# Shaping a minibinder for a VapC family toxin

The target is a VapC family toxin from a type II toxin-antitoxin system of Cytophagales.

Target sequence, possibly one domain of the protein: MRVLDSNLIIYAASDMYAFLRPLLMHKDSYVSGITKLEVLGYRHLTADDKLYLEGVFATTSSIPVSDEVIDLAISLRQSRKMSLGDSIIAATALLNGCELYTNNTADFVHIPGLIVVNPLAS

Starting sequence of the 71-residue minibinder: MSADEKTEELVEYFMRNPGADDEEVFEVFRRFGLSDEDARTFIAIRGAFQELDPDDLEFAIRKFFEHVLSR

Predicted structure:
Amino acid sequence: MRVLDSNLIIYAASDMYAFLRPLLMHKDSYVSGITKLEVLGYRHLTADDKLYLEGVFATTSSIPVSDEVIDLAISLRQSRKMSLGDSIIAATALLNGCELYTNNTADFVHIPGLIVVNPLAS
Amino acid sequence: MSADEKTEELVEYFMRNPGADDEEVFEVFRRFGLSDEDARTFIAIRGAFQELDPDDLEFAIRKFFEHVLSR
């Protein structure tokens, strides 16, 4: 099982990164509930991008942002400088025994027990 | 027809008819009681399905219809 960072979803919308699309739609791939907010809440989305991205979230499994996720995210943010989004995604991956897939591995590599994978690295 | 039964029929339909044009998508969605907005969303994501092998394709189509029929 794996949790996908929002940047991967954004990249896969471009033809240059179309090879990421099987990863996004794979049965073992999950997104956090916060990821939908991060991606679809962007005020500069075109109507076409919004339809496409709504389709992506309709075809991808979602893990809700539970109270347990929030409690762990609080602990992560207290131990290291982290954005709200990063702390929630990291906590989601830890609690569900998932690897975290992200292009920004440096943001997560120091979190104990978290396996971080960069699908863009060779 | 239950949401599960609709899901199975819609998955079977689009797996057997990968070349269905946009007009056909609207017609099929209306037949199953789905909105035109859901049809537009399906048409928008369907371009990405070309990147998928058959097992991933079936899963993506199933997830889509499970999503739109469950809300």

The site comprises two stretches of the target, A18 to K27 and K50 to S61, each running from a helix into a loop. The binder faces them with helix 3, helix 4 and the connecting loop. All structures and binding effects described here are computed predictions, not laboratory measurements. Each round mutates the best design so far, called the parent sequence.

## Helices 3 and 4 against the target's E54 to T59 stretch

Round 1 combines A60Y and K63L in helix 4. Binder A60 rests against target M25 and T59, and binder K63 against T59. Compared with the parent sequence, the pair is predicted to bind far worse. No reliable bound arrangement emerges, so contacts cannot explain the result. Tyrosine may be too large for the alanine's space, but neither mutation can be blamed separately.

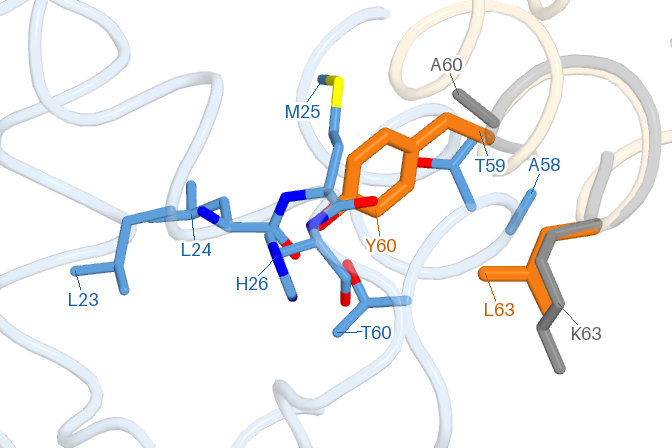
A60Y and K63L are overlaid on the parent's pose near target M25, H26, T59 and T60, with old side chains gray, new ones orange and target residues blue. Here and below, any dashes link polar atoms that lie close in one sampled model; the text follows the consensus of the predictions, so the two can differ.

Round 2 makes E37R in helix 3, where the glutamate lies near the similarly charged target E54. When E37R is introduced, predicted binding improves. The arginine forms a salt bridge with E54, although it also sits near the positive target K50. Turning repulsion into attraction at E54 probably outweighs that cost. E37R is carried forward.

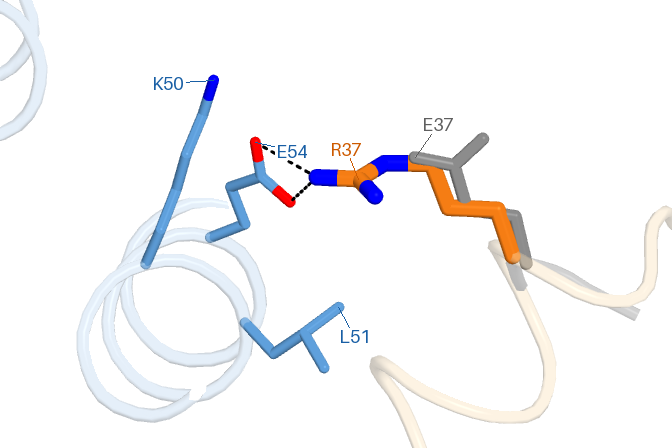
E37R is shown with target K50, L51 and E54.

Round 3 tests K63P, replacing the lysine that lies against target T59. Predicted affinity worsens sharply, and the variant cannot be placed on the target with confidence. Proline lacks the backbone amide hydrogen used in helical hydrogen bonds, so it may distort helix 4.

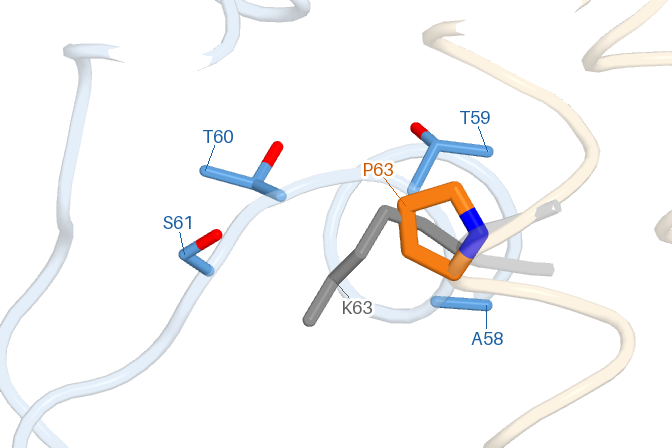
K63P is overlaid on the parent's pose beside target A58, T59, T60 and S61.

## Around the binder's connecting loop

Round 4 places E51M at the end of helix 3, where the glutamate touches target R21 and P22. Modelled binding is essentially preserved. Methionine keeps those contacts and reaches target A18, suggesting that the negative charge is dispensable here. The parent sequence retains E51.

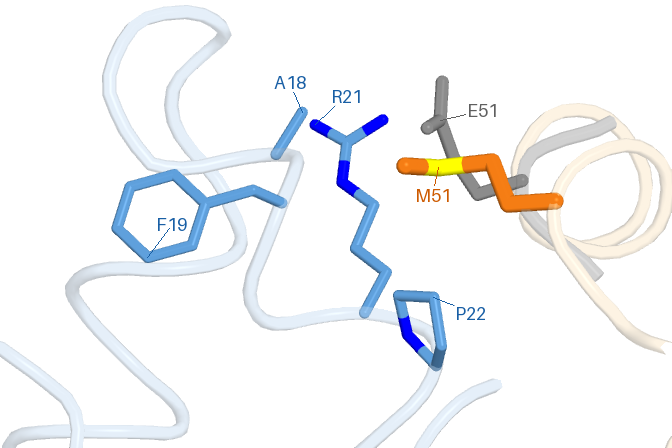
E51M is shown with target A18, F19, R21 and P22.

Round 5 makes L52Y in the loop, whose leucine sits against target P22 and M25. This mutation greatly lowers predicted affinity. There is no dependable model of the complex to inspect, but a longer, rigid ring with a polar tip may not fit where leucine does.

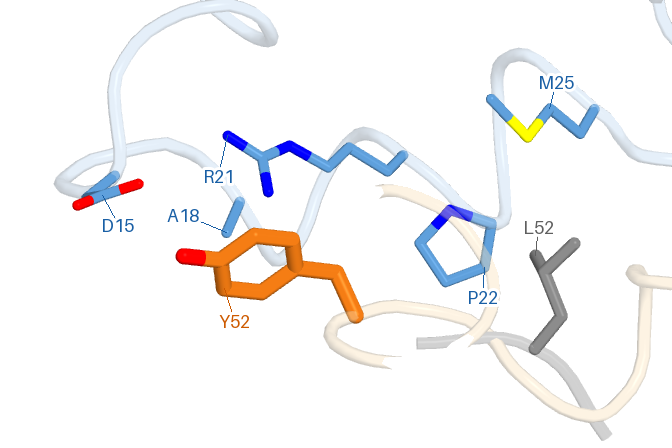
L52Y is overlaid on the parent's pose near target A18, R21, P22 and M25.

Round 6 tests F59W in helix 4, where the phenylalanine contacts target H26 and K27. Against the parent sequence, the variant is predicted to bind better. Tryptophan keeps both neighbors and adds target M25, so its broader ring probably covers this target loop more fully. F59W joins E37R in the parent sequence.

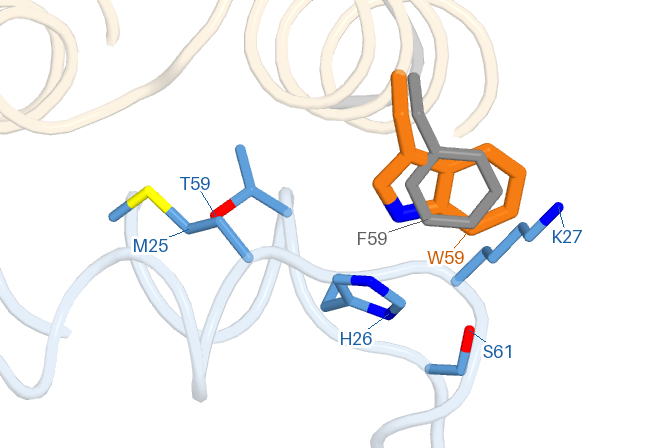
F59W is shown with target M25, H26 and K27.

Round 7 makes D56E in helix 4, at an aspartate that only grazes target M25 and H26. With this mutation in place, computed binding declines. The glutamate brushes target P22 and H26 just as lightly, and these marginal contacts do not explain the loss.

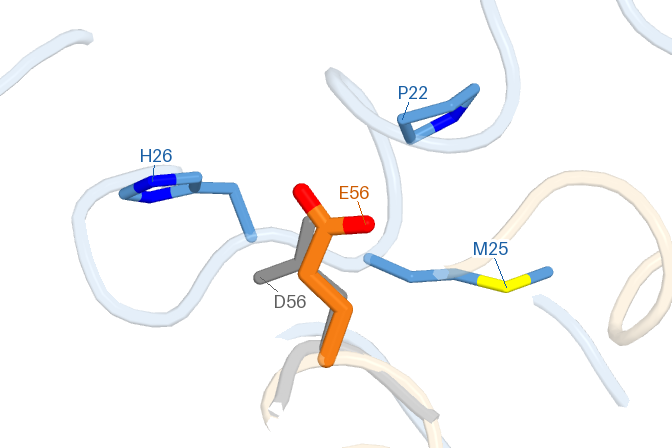
D56E is shown with target P22, M25 and H26.

## The middle of the interface and its flanks

Round 8 introduces I45V in helix 3, where isoleucine nestles among target M25, Y52, G55 and V56. Predicted affinity is roughly maintained. Valine loses M25 but keeps the others, and binder R37 is no longer close to target K50. A smaller branched hydrocarbon appears sufficient, but the parent sequence is left unchanged.

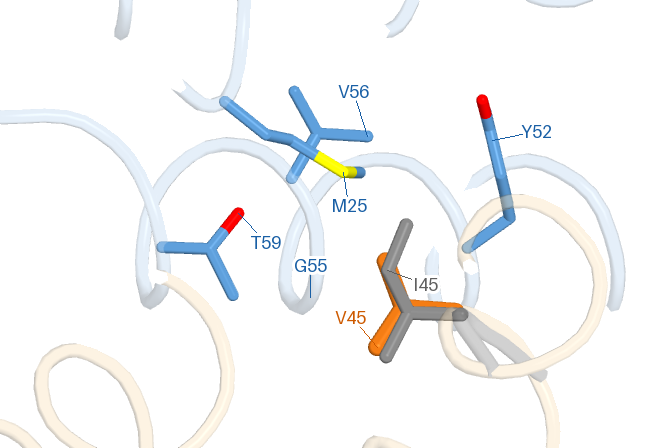
I45V is shown with target M25, Y52, G55 and V56.

Round 9 tests K63A in helix 4, where the lysine now touches target T59 and S61. Binding under K63A is predicted to be impaired. Alanine reaches only T59, which suggests that lysine's long side chain provides useful packing along this target loop.

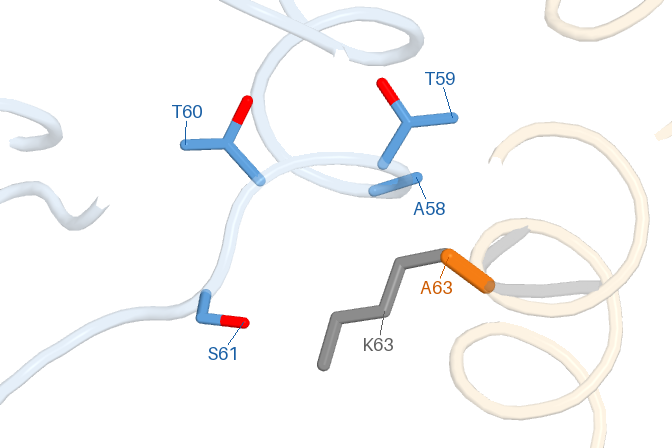
K63A is shown with target A58, T59, T60 and S61.

Round 10 makes I45T, again replacing the isoleucine that contacts target M25, Y52, G55 and V56. The effect is a large drop in expected affinity. Threonine keeps only Y52 and G55, while binder W59 loses target H26 and binder K63 loses target S61. Since the similarly shaped valine is tolerated, the likely problem is a hydroxyl group in a nonpolar patch.

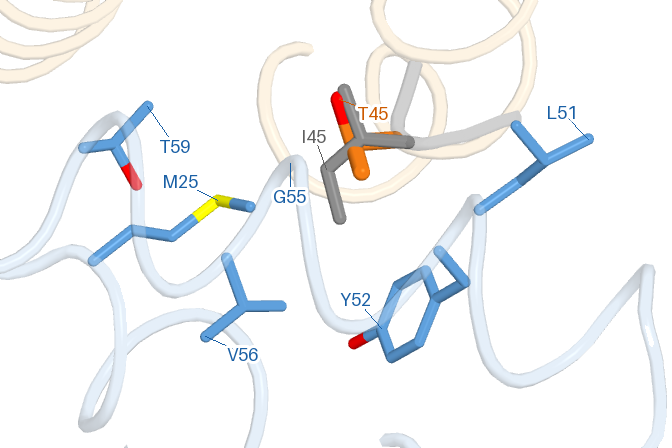
I45T is shown with target M25, Y52, G55 and V56.

Round 11 pairs T41I with I45V, a turn apart on helix 3. Binder T41 touches target E54, and binder I45 meets target M25, Y52, G55 and V56. Relative to the parent sequence, predicted binding is better. I41 keeps E54 and gains target L51, while V45 again gives up M25. Because I45V alone makes little difference, the gain probably comes from isoleucine's hydrophobic contact with L51, though T41I is not tested by itself. Both mutations are carried forward.

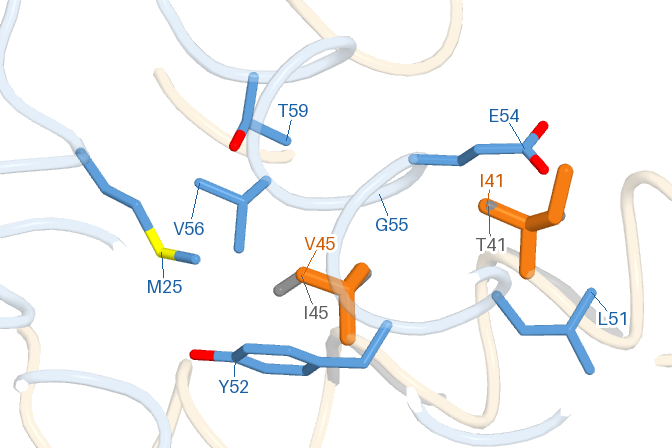
T41I and I45V are shown with target M25, L51, Y52, E54, G55 and V56.

## The surface facing target M25 and T59

Round 12 makes A48S in helix 3, where alanine lies against target R21 and M25. When serine is introduced, modelled binding declines steeply. It keeps both contacts and forms a hydrogen bond to target Y52, but binder E51 loses target R21 and binder W59 loses target M25 and H26. The new bond apparently cannot repay the cost of stripping water from the hydroxyl and disturbing the packing.

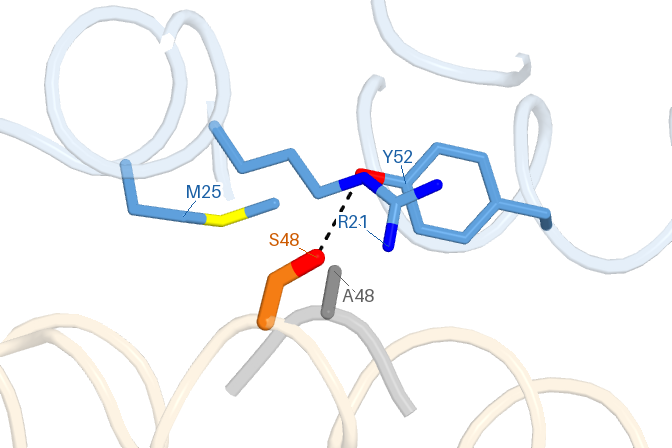
A48S is shown with target R21, M25 and Y52.

Round 13 tests A60R in helix 4, where alanine now makes only slight contact with target M25 and T59. Computed affinity worsens greatly. Arginine presses against both and forms hydrogen bonds to target T60 and the backbone of target L24, M25, H26 and T59. However, binder E51 and W59 lose the same contacts as in round 12. Making room for a large charged group probably displaces more valuable interactions.

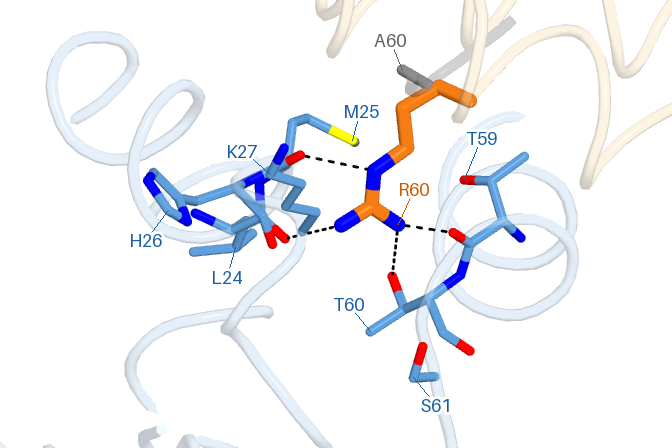
A60R is shown with target L24, M25, H26, T59 and T60.

Round 14 makes V45F in helix 3, replacing the valine that sits on target Y52, G55 and V56. Predicted binding is severely impaired. Phenylalanine keeps those contacts and adds target M25 and T59, while binder F49 loses M25. The ring probably crowds a space suited to valine or isoleucine, so touching more residues need not mean fitting better.

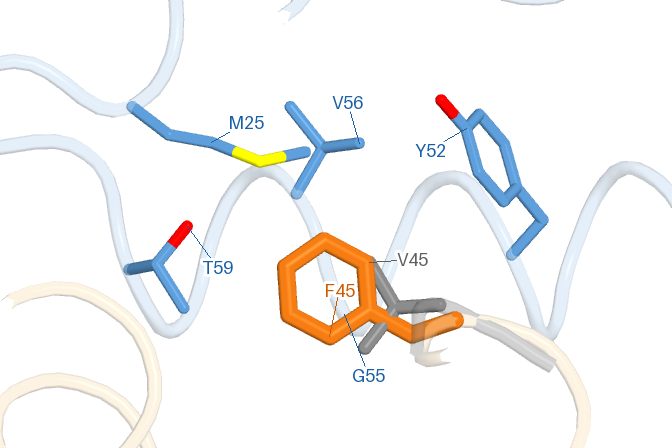
V45F is shown with target M25, Y52, G55, V56 and T59.

Round 15 combines A48S and K63Q. Binder A48 contacts target R21 and M25, and binder K63 contacts target T59. Together, the mutations lower predicted affinity by a wide margin. Serine again bonds to target Y52, glutamine keeps T59, and binder W59 loses target M25. Round 12 suggests that A48S could account for the loss, leaving the effect of K63Q unresolved.

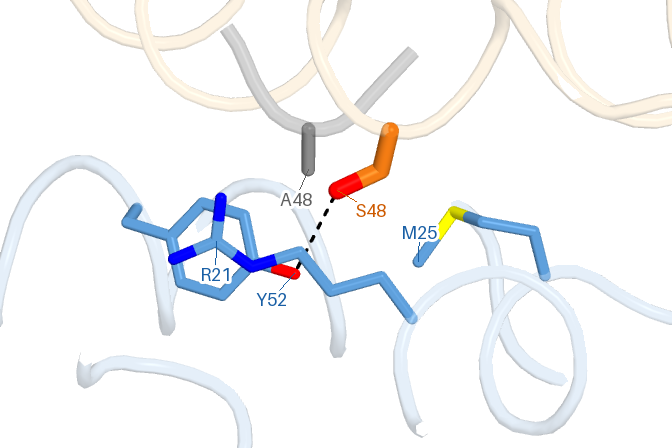
A48S is shown beside target R21, M25 and Y52.

Round 16 tests F64L in helix 4, where phenylalanine spans target A58 and T59. Compared with the parent sequence, the variant is predicted to bind far worse. Leucine touches only T59, probably because it lacks the ring's reach and flat surface.

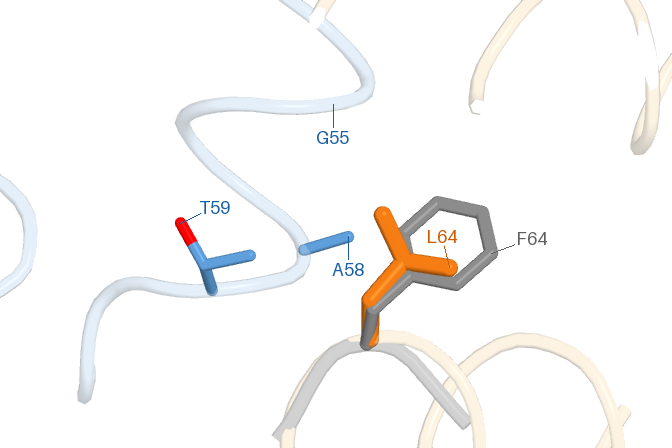
F64L is shown with target G55, A58 and T59.

## The interface as a whole

The best design comes from round 11 and carries E37R, T41I, I45V and F59W. It is predicted to bind far better than the starting design, and its interface is modelled with confidence.

Final sequence: MSADEKTEELVEYFMRNPGADDEEVFEVFRRFGLSDRDARIFIAVRGAFQELDPDDLEWAIRKFFEHVLSR

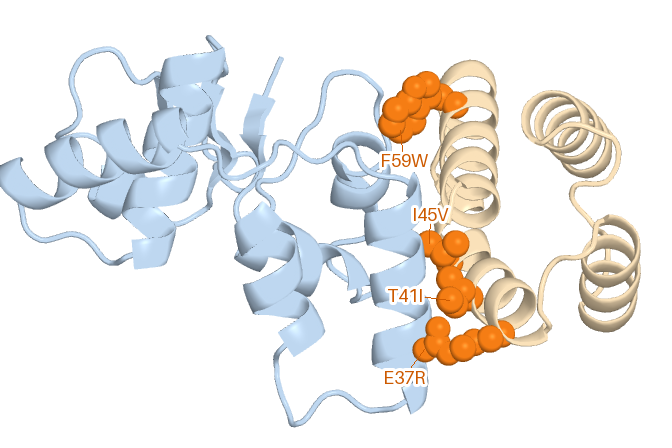
The final complex is shown with the target pale blue, the binder pale orange and the side chains changed by E37R, T41I, I45V and F59W as orange spheres.

The predictions favor a largely nonpolar binding face with a charge partner at one end. On binder helix 3, they favor arginine at 37 opposite target E54, isoleucine at 41 against target L51, valine or isoleucine at 45 over target Y52, G55 and V56, and alanine at 48. Binder position 51 accepts either glutamate or methionine. In the binder's loop and helix 4, they favor leucine at 52, aspartate over glutamate at 56, tryptophan at 59 across target M25 to K27, a small alanine at 60, lysine at 63, and phenylalanine at 64 over target A58 and T59. Binder R40, A44, F49 and H67 also contact the target, but their preferences are untested.

The predictions disfavor a negative charge at binder position 37, hydroxyl groups at 45 or 48, aromatic rings at 45 or 52, bulk at 60, proline or alanine at 63, and leucine at 64. On this surface, added hydrogen bonds or contacts are not expected to help when they displace packing already in place.